# Antibody contacts on a Rhizobium DUF4440 protein

The target, a DUF4440 domain-containing protein from Rhizobium (possibly one domain of it): MTVEYELLEAERALYDAMVRKDIGALEGILHSDLIFVHSTALVEDRPAYLASVAANRYRYESIVPRPGGITRAYGDFALMSAEVDMNATLHVQVVLGWVREASRWLLVLRHAARIP

The starting antibody Fv: VH: DVQLQESGPSLVKPSQTLSLTCSVTGDSSSVKVLSWIRKFPGNRLEYMGFVRNSRRKFYNPSLKSRISITRDTSKNQYYLDLNSVTTEDTATYYCANDILDYWGQGTLVTVSA VL: DIVLTQSPATLSVTPGNSVSLSCRASQSITNALHWYQQKSHESPRLLIKYAKTLESGIPSRFSGSGSGTDFTLSINSVETEDFGMYFCQQVYYQLTTFGGGTKLEIK

Here is the predicted structure of the unmutated complex.
Amino acid sequence: MTVEYELLEAERALYDAMVRKDIGALEGILHSDLIFVHSTALVEDRPAYLASVAANRYRYESIVPRPGGITRAYGDFALMSAEVDMNATLHVQVVLGWVREASRWLLVLRHAARIP
Amino acid sequence: DVQLQESGPSLVKPSQTLSLTCSVTGDSSSVKVLSWIRKFPGNRLEYMGFVRNSRRKFYNPSLKSRISITRDTSKNQYYLDLNSVTTEDTATYYCANDILDYWGQGTLVTVSA
Amino acid sequence: DIVLTQSPATLSVTPGNSVSLSCRASQSITNALHWYQQKSHESPRLLIKYAKTLESGIPSRFSGSGSGTDFTLSINSVETEDFGMYFCQQVYYQLTTFGGGTKLEIK
Repeated sequence: MTVEYELLEAERALYDAMVRKDIGALEGILHSDLIFVHSTALVEDRPAYLASVAANRYRYESIVPRPGGITRAYGDFALMSAEVDMNATLHVQVVLGWVREASRWLLVLRHAARIP
Repeated sequence: DVQLQESGPSLVKPSQTLSLTCSVTGDSSSVKVLSWIRKFPGNRLEYMGFVRNSRRKFYNPSLKSRISITRDTSKNQYYLDLNSVTTEDTATYYCANDILDYWGQGTLVTVSA
Repeated sequence: DIVLTQSPATLSVTPGNSVSLSCRASQSITNALHWYQQKSHESPRLLIKYAKTLESGIPSRFSGSGSGTDFTLSINSVETEDFGMYFCQQVYYQLTTFGGGTKLEIK
């Protein structure tokens, strides 16, 4: 499986965990240095984001990347960029940053910006 | 408004390469990602892949080594090449945008000796 | 691959009556399902995104429902222009797949 397909699988796992509010899955995906930027410009680190999910602060029905995304790998670091539909009605540009540690891709950056 | 139009041969022989062009006219800047879809006899639809640019592509794994999707930004044209075709590649081929809300008219390609 | 099974394969209806078309996914896809109409000699037309969001310009007699694995397209008071093929599409994974279609025909 190519690095691109590994990252696409990691991305899908992230979005599934966000939709399901699966704290255990998120703990396995989120890097300790996470910077999570919401489309509202709210910024959370890993403990804050996990606490927010546990408190049901965010509700996602679906998170679906549109075709046309990009993946760039730089050794153990990678960037992904895609337009994403959230809950059918919110259209955002998303950048994900990943680091590979112990053969696992861990999320260090998620940045969303609304597409008007 | 944007318009998508497929063009290319309607008949291709087995083992040859099927080559199609999608031309984008009108508001061509609204088409940033171009997808190819085919419809087989019997109404089965198959997503073939997309291109945004030379470094942003996706191909259906079932077609992996046989397919190439490219673009020429200066001509607002996108290309599908499918190598080593068989009669099972007979289908109507469509180009469409990223979320498949704009489709071309489709072009029937028959693969026959 | 996610398999989408549409039923029935053919549905005959008298104009003015209402119908429901089924699409079942082989695994949960949340609400990430679209519906298309394709009339003879035309390209597919997007009707509904994400199970229930009606596309601009689509008549309100079309509606969608469902989530997870079971989805329904409903047409209230079918008009003669509605006859043709209907396809569902999952967009949950990057490799999008389509159902086998339901033919809506005049009774």

The site combines a helical face running from Glu4 to Arg20, a loop from Arg66 to Gly69 leading into Ile70 and Arg72, and a patch around Glu61, Ser62, Val64, Asp85 and Ala88. Initially the heavy chain covers the loop, while the light chain meets the patch and the helix.

Antibody residues carry H: or L: for the heavy or light chain, and target residues have no prefix. Numbering is sequential along each chain. The structures are computer-generated, and binding effects are predicted from them rather than measured. Each round changes the incumbent, the best design so far.

## The heavy chain along Arg66 to Arg72

In round 1, H:Phe50Arg + H:Arg52His yields a binder predicted to grip the target far less firmly than the incumbent. Originally H:Phe50 lies against Pro67 and Gly68, and H:Arg52 against Gly68. The variant cannot be placed reliably and is dropped. An aromatic ring plausibly suits this proline and glycine surface better than a charge does, but neither change is tested alone.

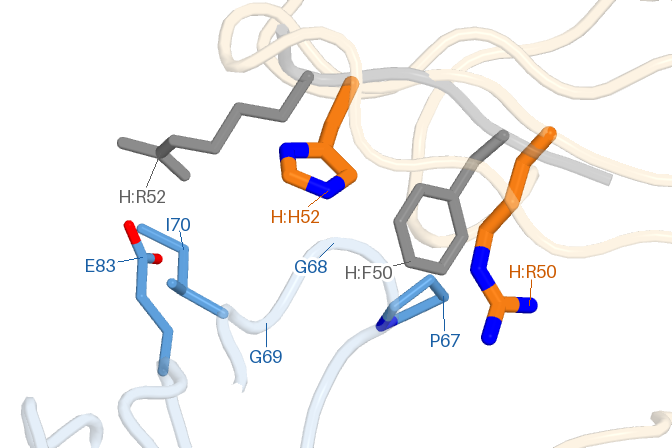
H:Phe50Arg + H:Arg52His beside Pro67, Gly68 and Gly69, with old side chains gray, new ones orange and target residues blue. Throughout, dashed lines are the polar contacts of just the one model drawn; some don't hold up in repeat predictions, and the text doesn't count them.

Here's the deal with H:Arg55Asp in round 2: it is predicted to bind far worse. H:Arg55 rests against Arg72 despite their shared positive charge. An acid looks like the natural partner, yet the variant has no dependable binding position and is discarded. The contacts do not explain why.

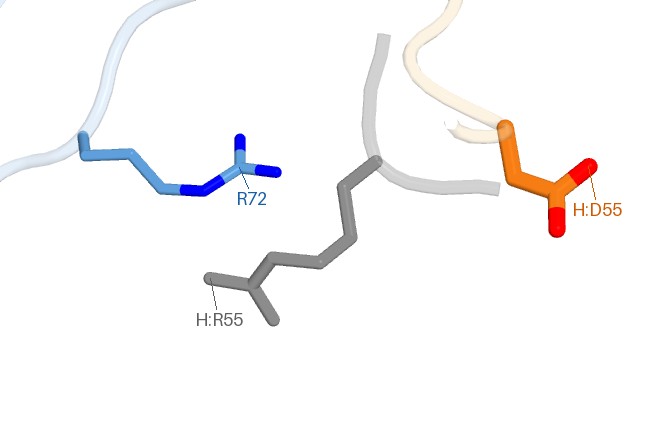
H:Arg55Asp near Arg72, with the variant laid onto the earlier design's pose.

Versus the incumbent, round 3's H:Asp98Leu + L:Tyr50Lys is expected to be much the weaker binder. H:Asp98 forms a salt bridge with Arg66, though close to the like-charged Glu83. L:Tyr50 covers Val64, Asp85 and Ala88 and hydrogen-bonds to Asp85. No convincing complex emerges, either change could be responsible, and neither is kept.

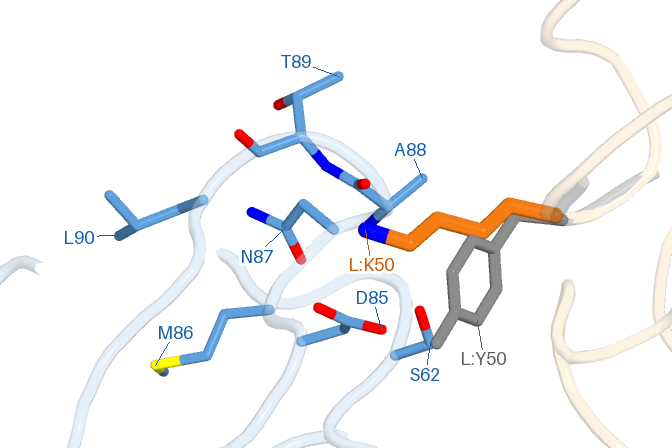
L:Tyr50Lys near Asp85 and Ala88, superimposed on the earlier design's pose.

In round 4, H:Asp98Ser + L:Thr30Ser + L:Gln94Gly gives a far looser predicted grip. The changes remove the acid paired with Arg66 and shorten two peripheral side chains: L:Thr30 grazes Val19, Glu61 and Ser62, and L:Gln94 grazes Leu8. With the variant's placement uncertain, the cause stays open, and the starting design stands.

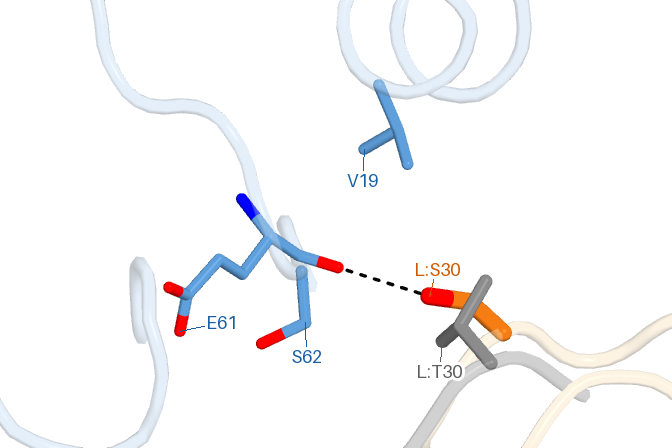
L:Thr30Ser beside Val19, Glu61 and Ser62.

## The Gly68 backbone and the Val64 patch

Round 5 tries H:Phe50Tyr + L:Asn31Thr, and the prediction is that it binds better. H:Tyr50 keeps the ring against Pro67 and Gly68 and adds a hydrogen bond to the Gly68 backbone. L:Asn31's contact with Glu61 and hydrogen bond to Ser62 fade to light touches, and H:Val33 loses contact with Gly68. The new hydroxyl is the likelier source of the gain, since glycine leaves its backbone accessible, but that is an inference. Both changes carry forward.

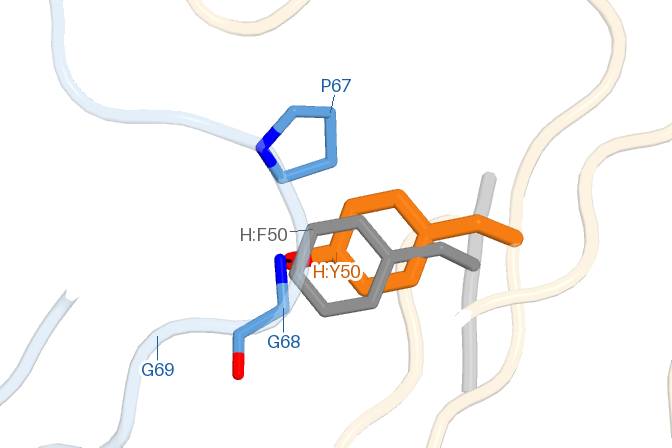
H:Phe50Tyr beside Pro67, Gly68 and Gly69.

Against the new incumbent, round 6's H:Asp98Glu + L:Thr53Gly + L:Tyr93Asn is computed to be far weaker. It lengthens the acid facing Arg66, strips a side chain that skims Ala88 and Thr89, and removes the ring lying against Arg12. No trustworthy structure is available to separate these effects, and all three changes are dropped.

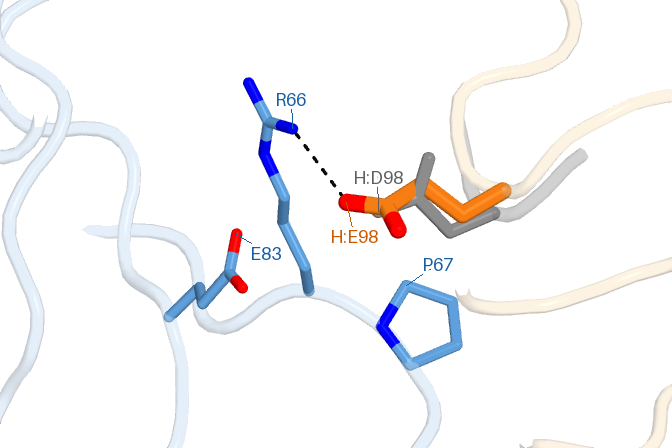
H:Asp98Glu near Arg66, Pro67 and Glu83.

In round 7, H:Arg52Lys + L:Tyr50Lys yields a binder modelled to hold on far less firmly. In the incumbent, H:Arg52 touches Gly68 and hydrogen-bonds to its backbone, while L:Tyr50 spans Val64, Asp85 and Ala88. The variant finds no clear position and is set aside. A second setback involving L:Lys50 suggests that a flexible cation replaces the ring poorly, even beside Asp85, though both come with another change.

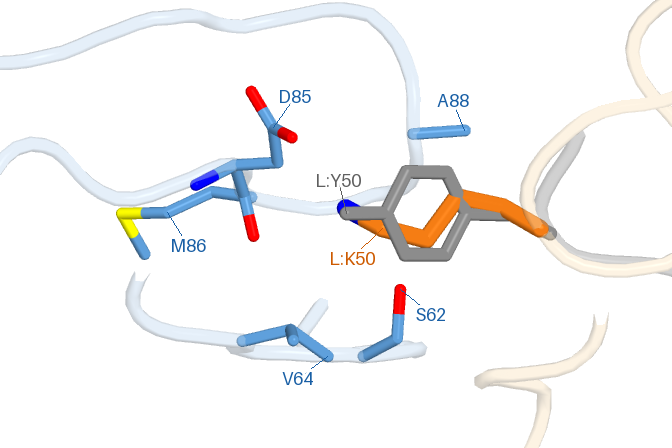
L:Tyr50Lys near Val64, Asp85 and Ala88, overlaid on the earlier design's pose.

Here's how H:Asp98Gly + L:Tyr50His fares in round 8: predicted binding is about the same. H:Gly98 gives up the Arg66 salt bridge and the proximity to Glu83, merely brushing Pro67. L:His50 loses the Asp85 hydrogen bond but still covers the patch. Elsewhere, H:Val33 gains contact with Gly68, L:Gln94 with Leu8, and H:Arg55 makes a backbone hydrogen bond with Arg72. Ring packing may matter more here than either lost polar bond. The incumbent stays.

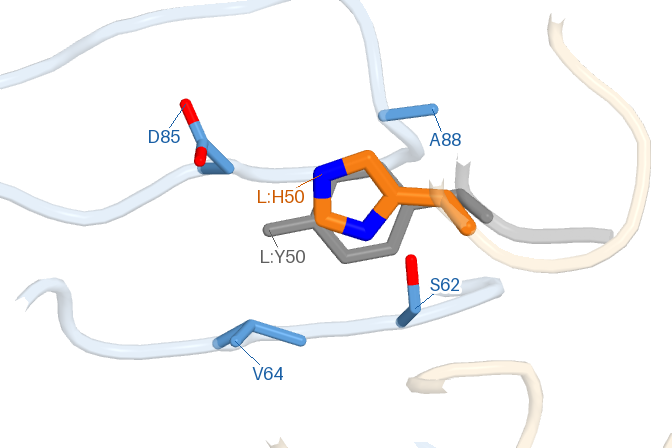
L:Tyr50His beside Val64, Asp85 and Ala88.

## The helix at Tyr5, Leu8 and Glu9

Versus the incumbent, round 9's L:Gln94Trp is predicted to be the stronger binder. Where glutamine hardly reaches Leu8, tryptophan lies across Tyr5, Leu8 and Glu9, its broad ring apparently suited to spanning neighboring helical turns. The heavy chain adjusts too: H:Tyr50 adds a hydrogen bond to the Gly69 backbone, H:Arg55 gains a backbone bond with Arg72, and H:Val33 meets Gly68. Meanwhile H:Arg52 loses its hold on Gly68 and H:Asp98 its salt bridge. This single change is kept.

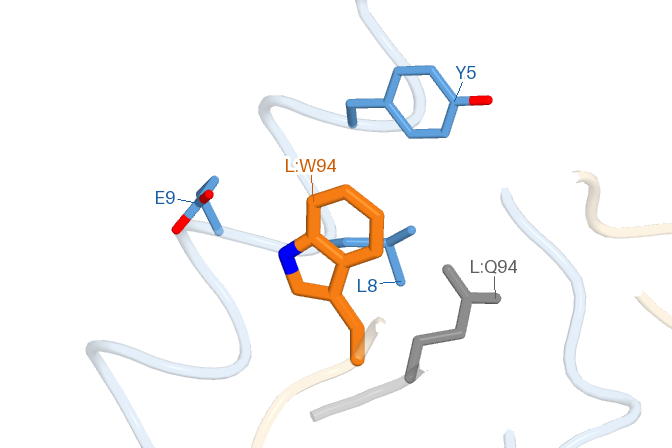
L:Gln94Trp beside Tyr5, Leu8 and Glu9.

In round 10, H:Tyr50Met + H:Asp98His + L:Trp94Phe produces a far weaker computed grip. It removes the tyrosine bonded to the Gly68 and Gly69 backbone, enlarges a residue at the fringe of Arg66 and Pro67, and shrinks the ring on the helix. The new contacts cannot be established, so no single change takes the blame, and none is retained.

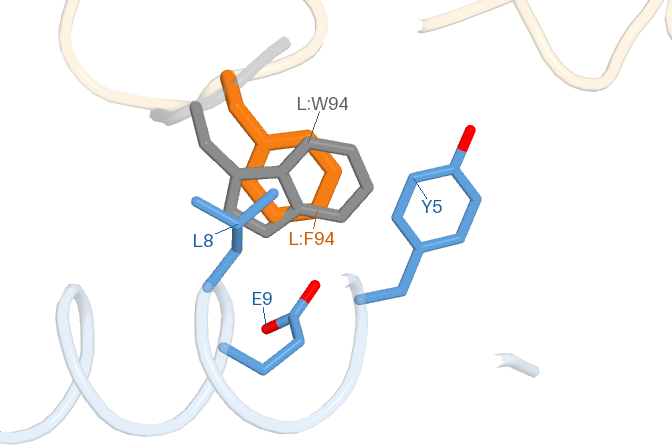
L:Trp94Phe near Tyr5, Leu8 and Glu9.

## Val64 and the adjoining loop

With H:Arg52Tyr + L:Tyr50Gly in round 11, the prediction is worse binding. H:Tyr52 settles against Gly68, which the arginine only skims, but L:Gly50 abandons Val64 and Asp85 and scarcely reaches Ala88. The Arg66 salt bridge returns and L:Thr31 bonds to the Glu61 backbone, while H:Val33, H:Arg55 and H:Phe58 lose interactions with Gly68, Arg72 and Leu8, respectively. Uncovering the patch plausibly outweighs the gains, and the incumbent remains.

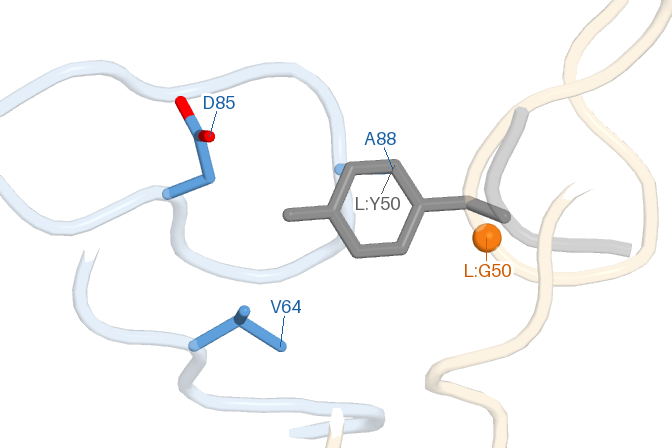
L:Tyr50Gly beside Val64, Asp85 and Ala88.

Compared with the incumbent, round 12's H:Asp98Ser + L:Ala32Thr is expected to be the stronger binder. L:Thr32 sits against Val64, which alanine hardly touches, so its branched side chain may fill a small gap. H:Ser98 only brushes Pro67, but the aspartate it replaces has already lost its salt bridge. That difference, or the different accompanying changes, may explain the contrast with round 4. Both changes carry forward.

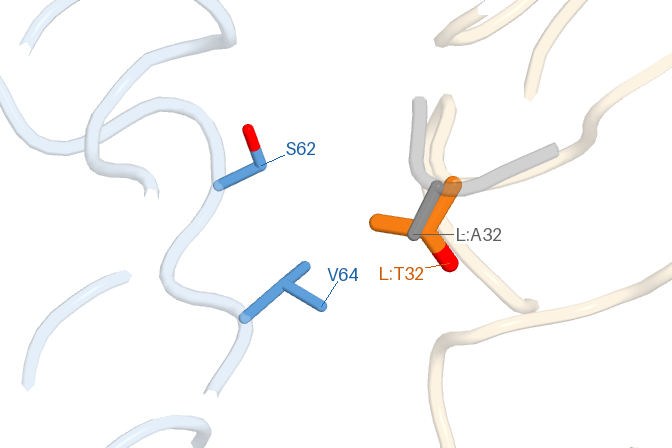
L:Ala32Thr beside Ser62 and Val64.

In round 13, H:Val33His yields a binder predicted to grip far less firmly. Histidine keeps valine's contact with Gly68 and even adds a hydrogen bond to its backbone, so the contacts do not account for the result. Burying a larger, more polar group may be costly here. Valine stays.

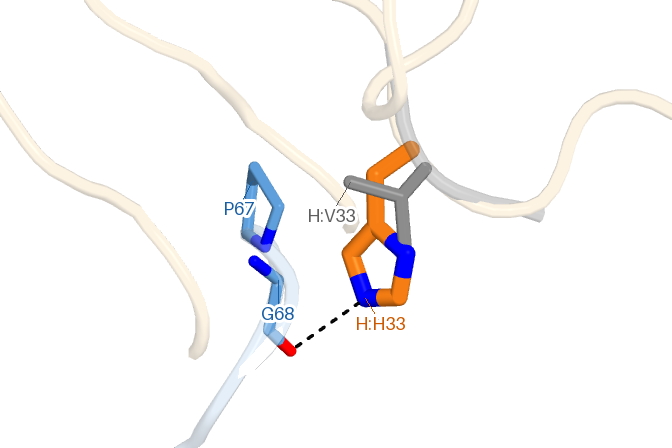
H:Val33His beside Pro67 and Gly68.

Here's the result for round 14's H:Tyr50Phe + H:Arg55Gly: it is modelled to bind worse. H:Phe50 still lies on Pro67 and Gly68 but cannot hydrogen-bond to the loop backbone, and H:Gly55 lets go of Arg72. New contacts from H:Arg52 to Gly68 and Ile70, and from H:Ser98 to Pro67, evidently do not compensate. This fits a useful role for the hydroxyl, the arginine or both, and the pair is rejected.

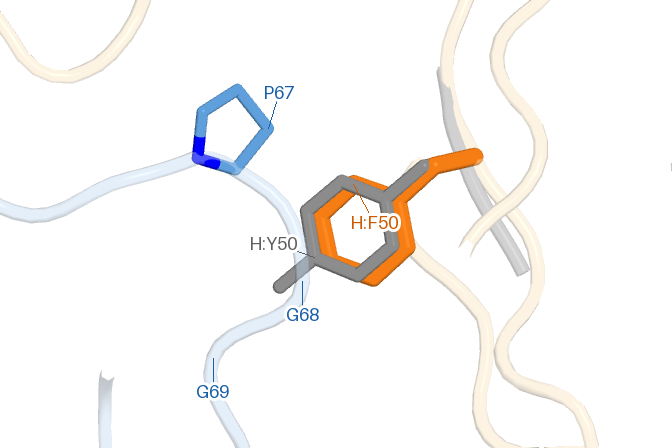
H:Tyr50Phe beside Pro67, Gly68 and Gly69.

## CDR-L1 and its surroundings

Versus the incumbent, round 15's L:Thr31Asn is predicted to be about as good a binder. Threonine only grazes Ser62, whereas the restored asparagine rests against Glu61 and hydrogen-bonds to both Glu61 and Ser62. Such bonds may do little more than replace bonds to water. The incumbent keeps threonine.

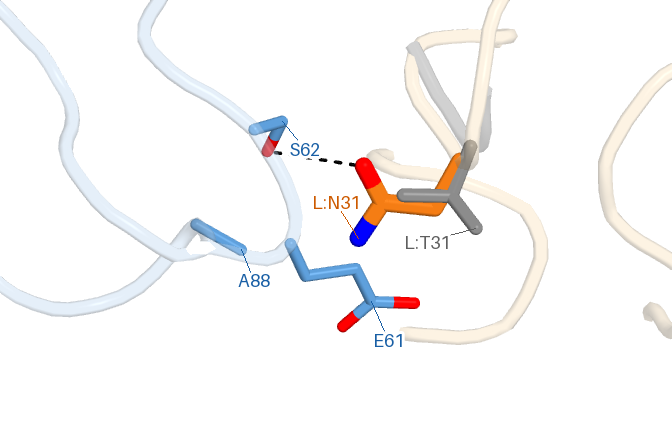
L:Thr31Asn near Glu61, Ser62 and Ala88.

In round 16, L:Thr30Tyr + L:Thr31Asn + L:Thr53Ile gives a firmer predicted grip. Where L:Thr30 skims Glu61 and Ser62, tyrosine reaches the helix, hydrogen-bonding to Asp16 and leaning on Val19. L:Asn31 again bonds to Glu61 and Ser62, and L:Ile53 brushes Ala88 and Thr89, where threonine has no lasting contact. Since asparagine alone is neutral and isoleucine touches so little, tyrosine is the likeliest contributor, although it is not isolated. All three are kept.

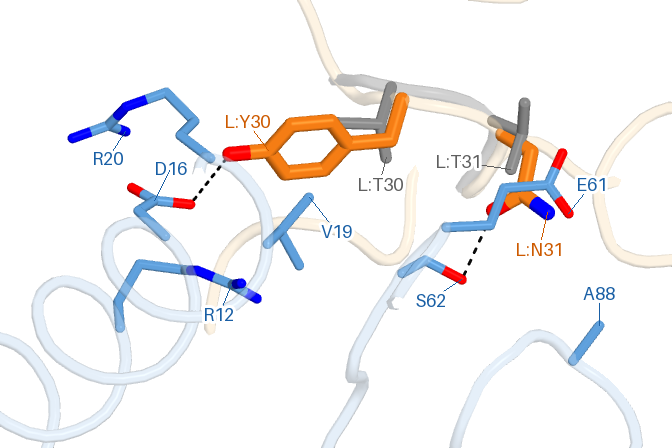
L:Thr30Tyr + L:Thr31Asn near Asp16, Val19, Glu61 and Ser62.

## The whole interface

The round 16 design is the best overall: VH: DVQLQESGPSLVKPSQTLSLTCSVTGDSSSVKVLSWIRKFPGNRLEYMGYVRNSRRKFYNPSLKSRISITRDTSKNQYYLDLNSVTTEDTATYYCANSILDYWGQGTLVTVSA VL: DIVLTQSPATLSVTPGNSVSLSCRASQSIYNTLHWYQQKSHESPRLLIKYAKILESGIPSRFSGSGSGTDFTLSINSVETEDFGMYFCQQVYYWLTTFGGGTKLEIK

It differs from the start by H:Phe50Tyr + H:Asp98Ser + L:Thr30Tyr + L:Ala32Thr + L:Thr53Ile + L:Gln94Trp. Its interface is modelled with confidence, and it is predicted to bind far better than the starting antibody.

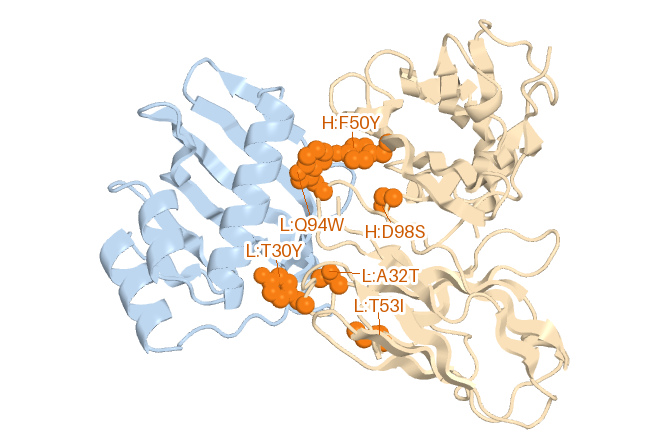
The final complex, with the target pale blue, the binder pale orange and side chains that differ from the start as orange spheres.

The predictions favor aromatic side chains on all three parts of the site. On the helix, that means a broad ring at L:Trp94 over Tyr5, Leu8 and Glu9, alongside tyrosines that both pack and hydrogen-bond: L:Tyr93 bonds to Glu9, and L:Tyr92 and L:Tyr30 to Asp16. H:Phe58, H:Tyr59 and H:Pro61 add support around Tyr5.

On the loop, they favor a ring with a hydroxyl at H:Tyr50 to engage the glycine backbone, with compact H:Val33 beside it, H:Ile99 against Arg66, H:Arg56 against Ile70 and H:Arg55 against Arg72. On the Val64 patch, they favor a ring at L:Tyr50, flanked by the small branched L:Thr32 and L:Val91. The Arg66 salt bridge and the hydrogen bonds of L:Asn31 appear dispensable.

The clearest things to avoid are H:Val33His and H:Arg55Asp, each predicted to weaken binding greatly on its own. Lysine or glycine in place of L:Tyr50, and nonaromatic replacements for H:Tyr50, also look unfavorable, though they are seen only alongside other changes.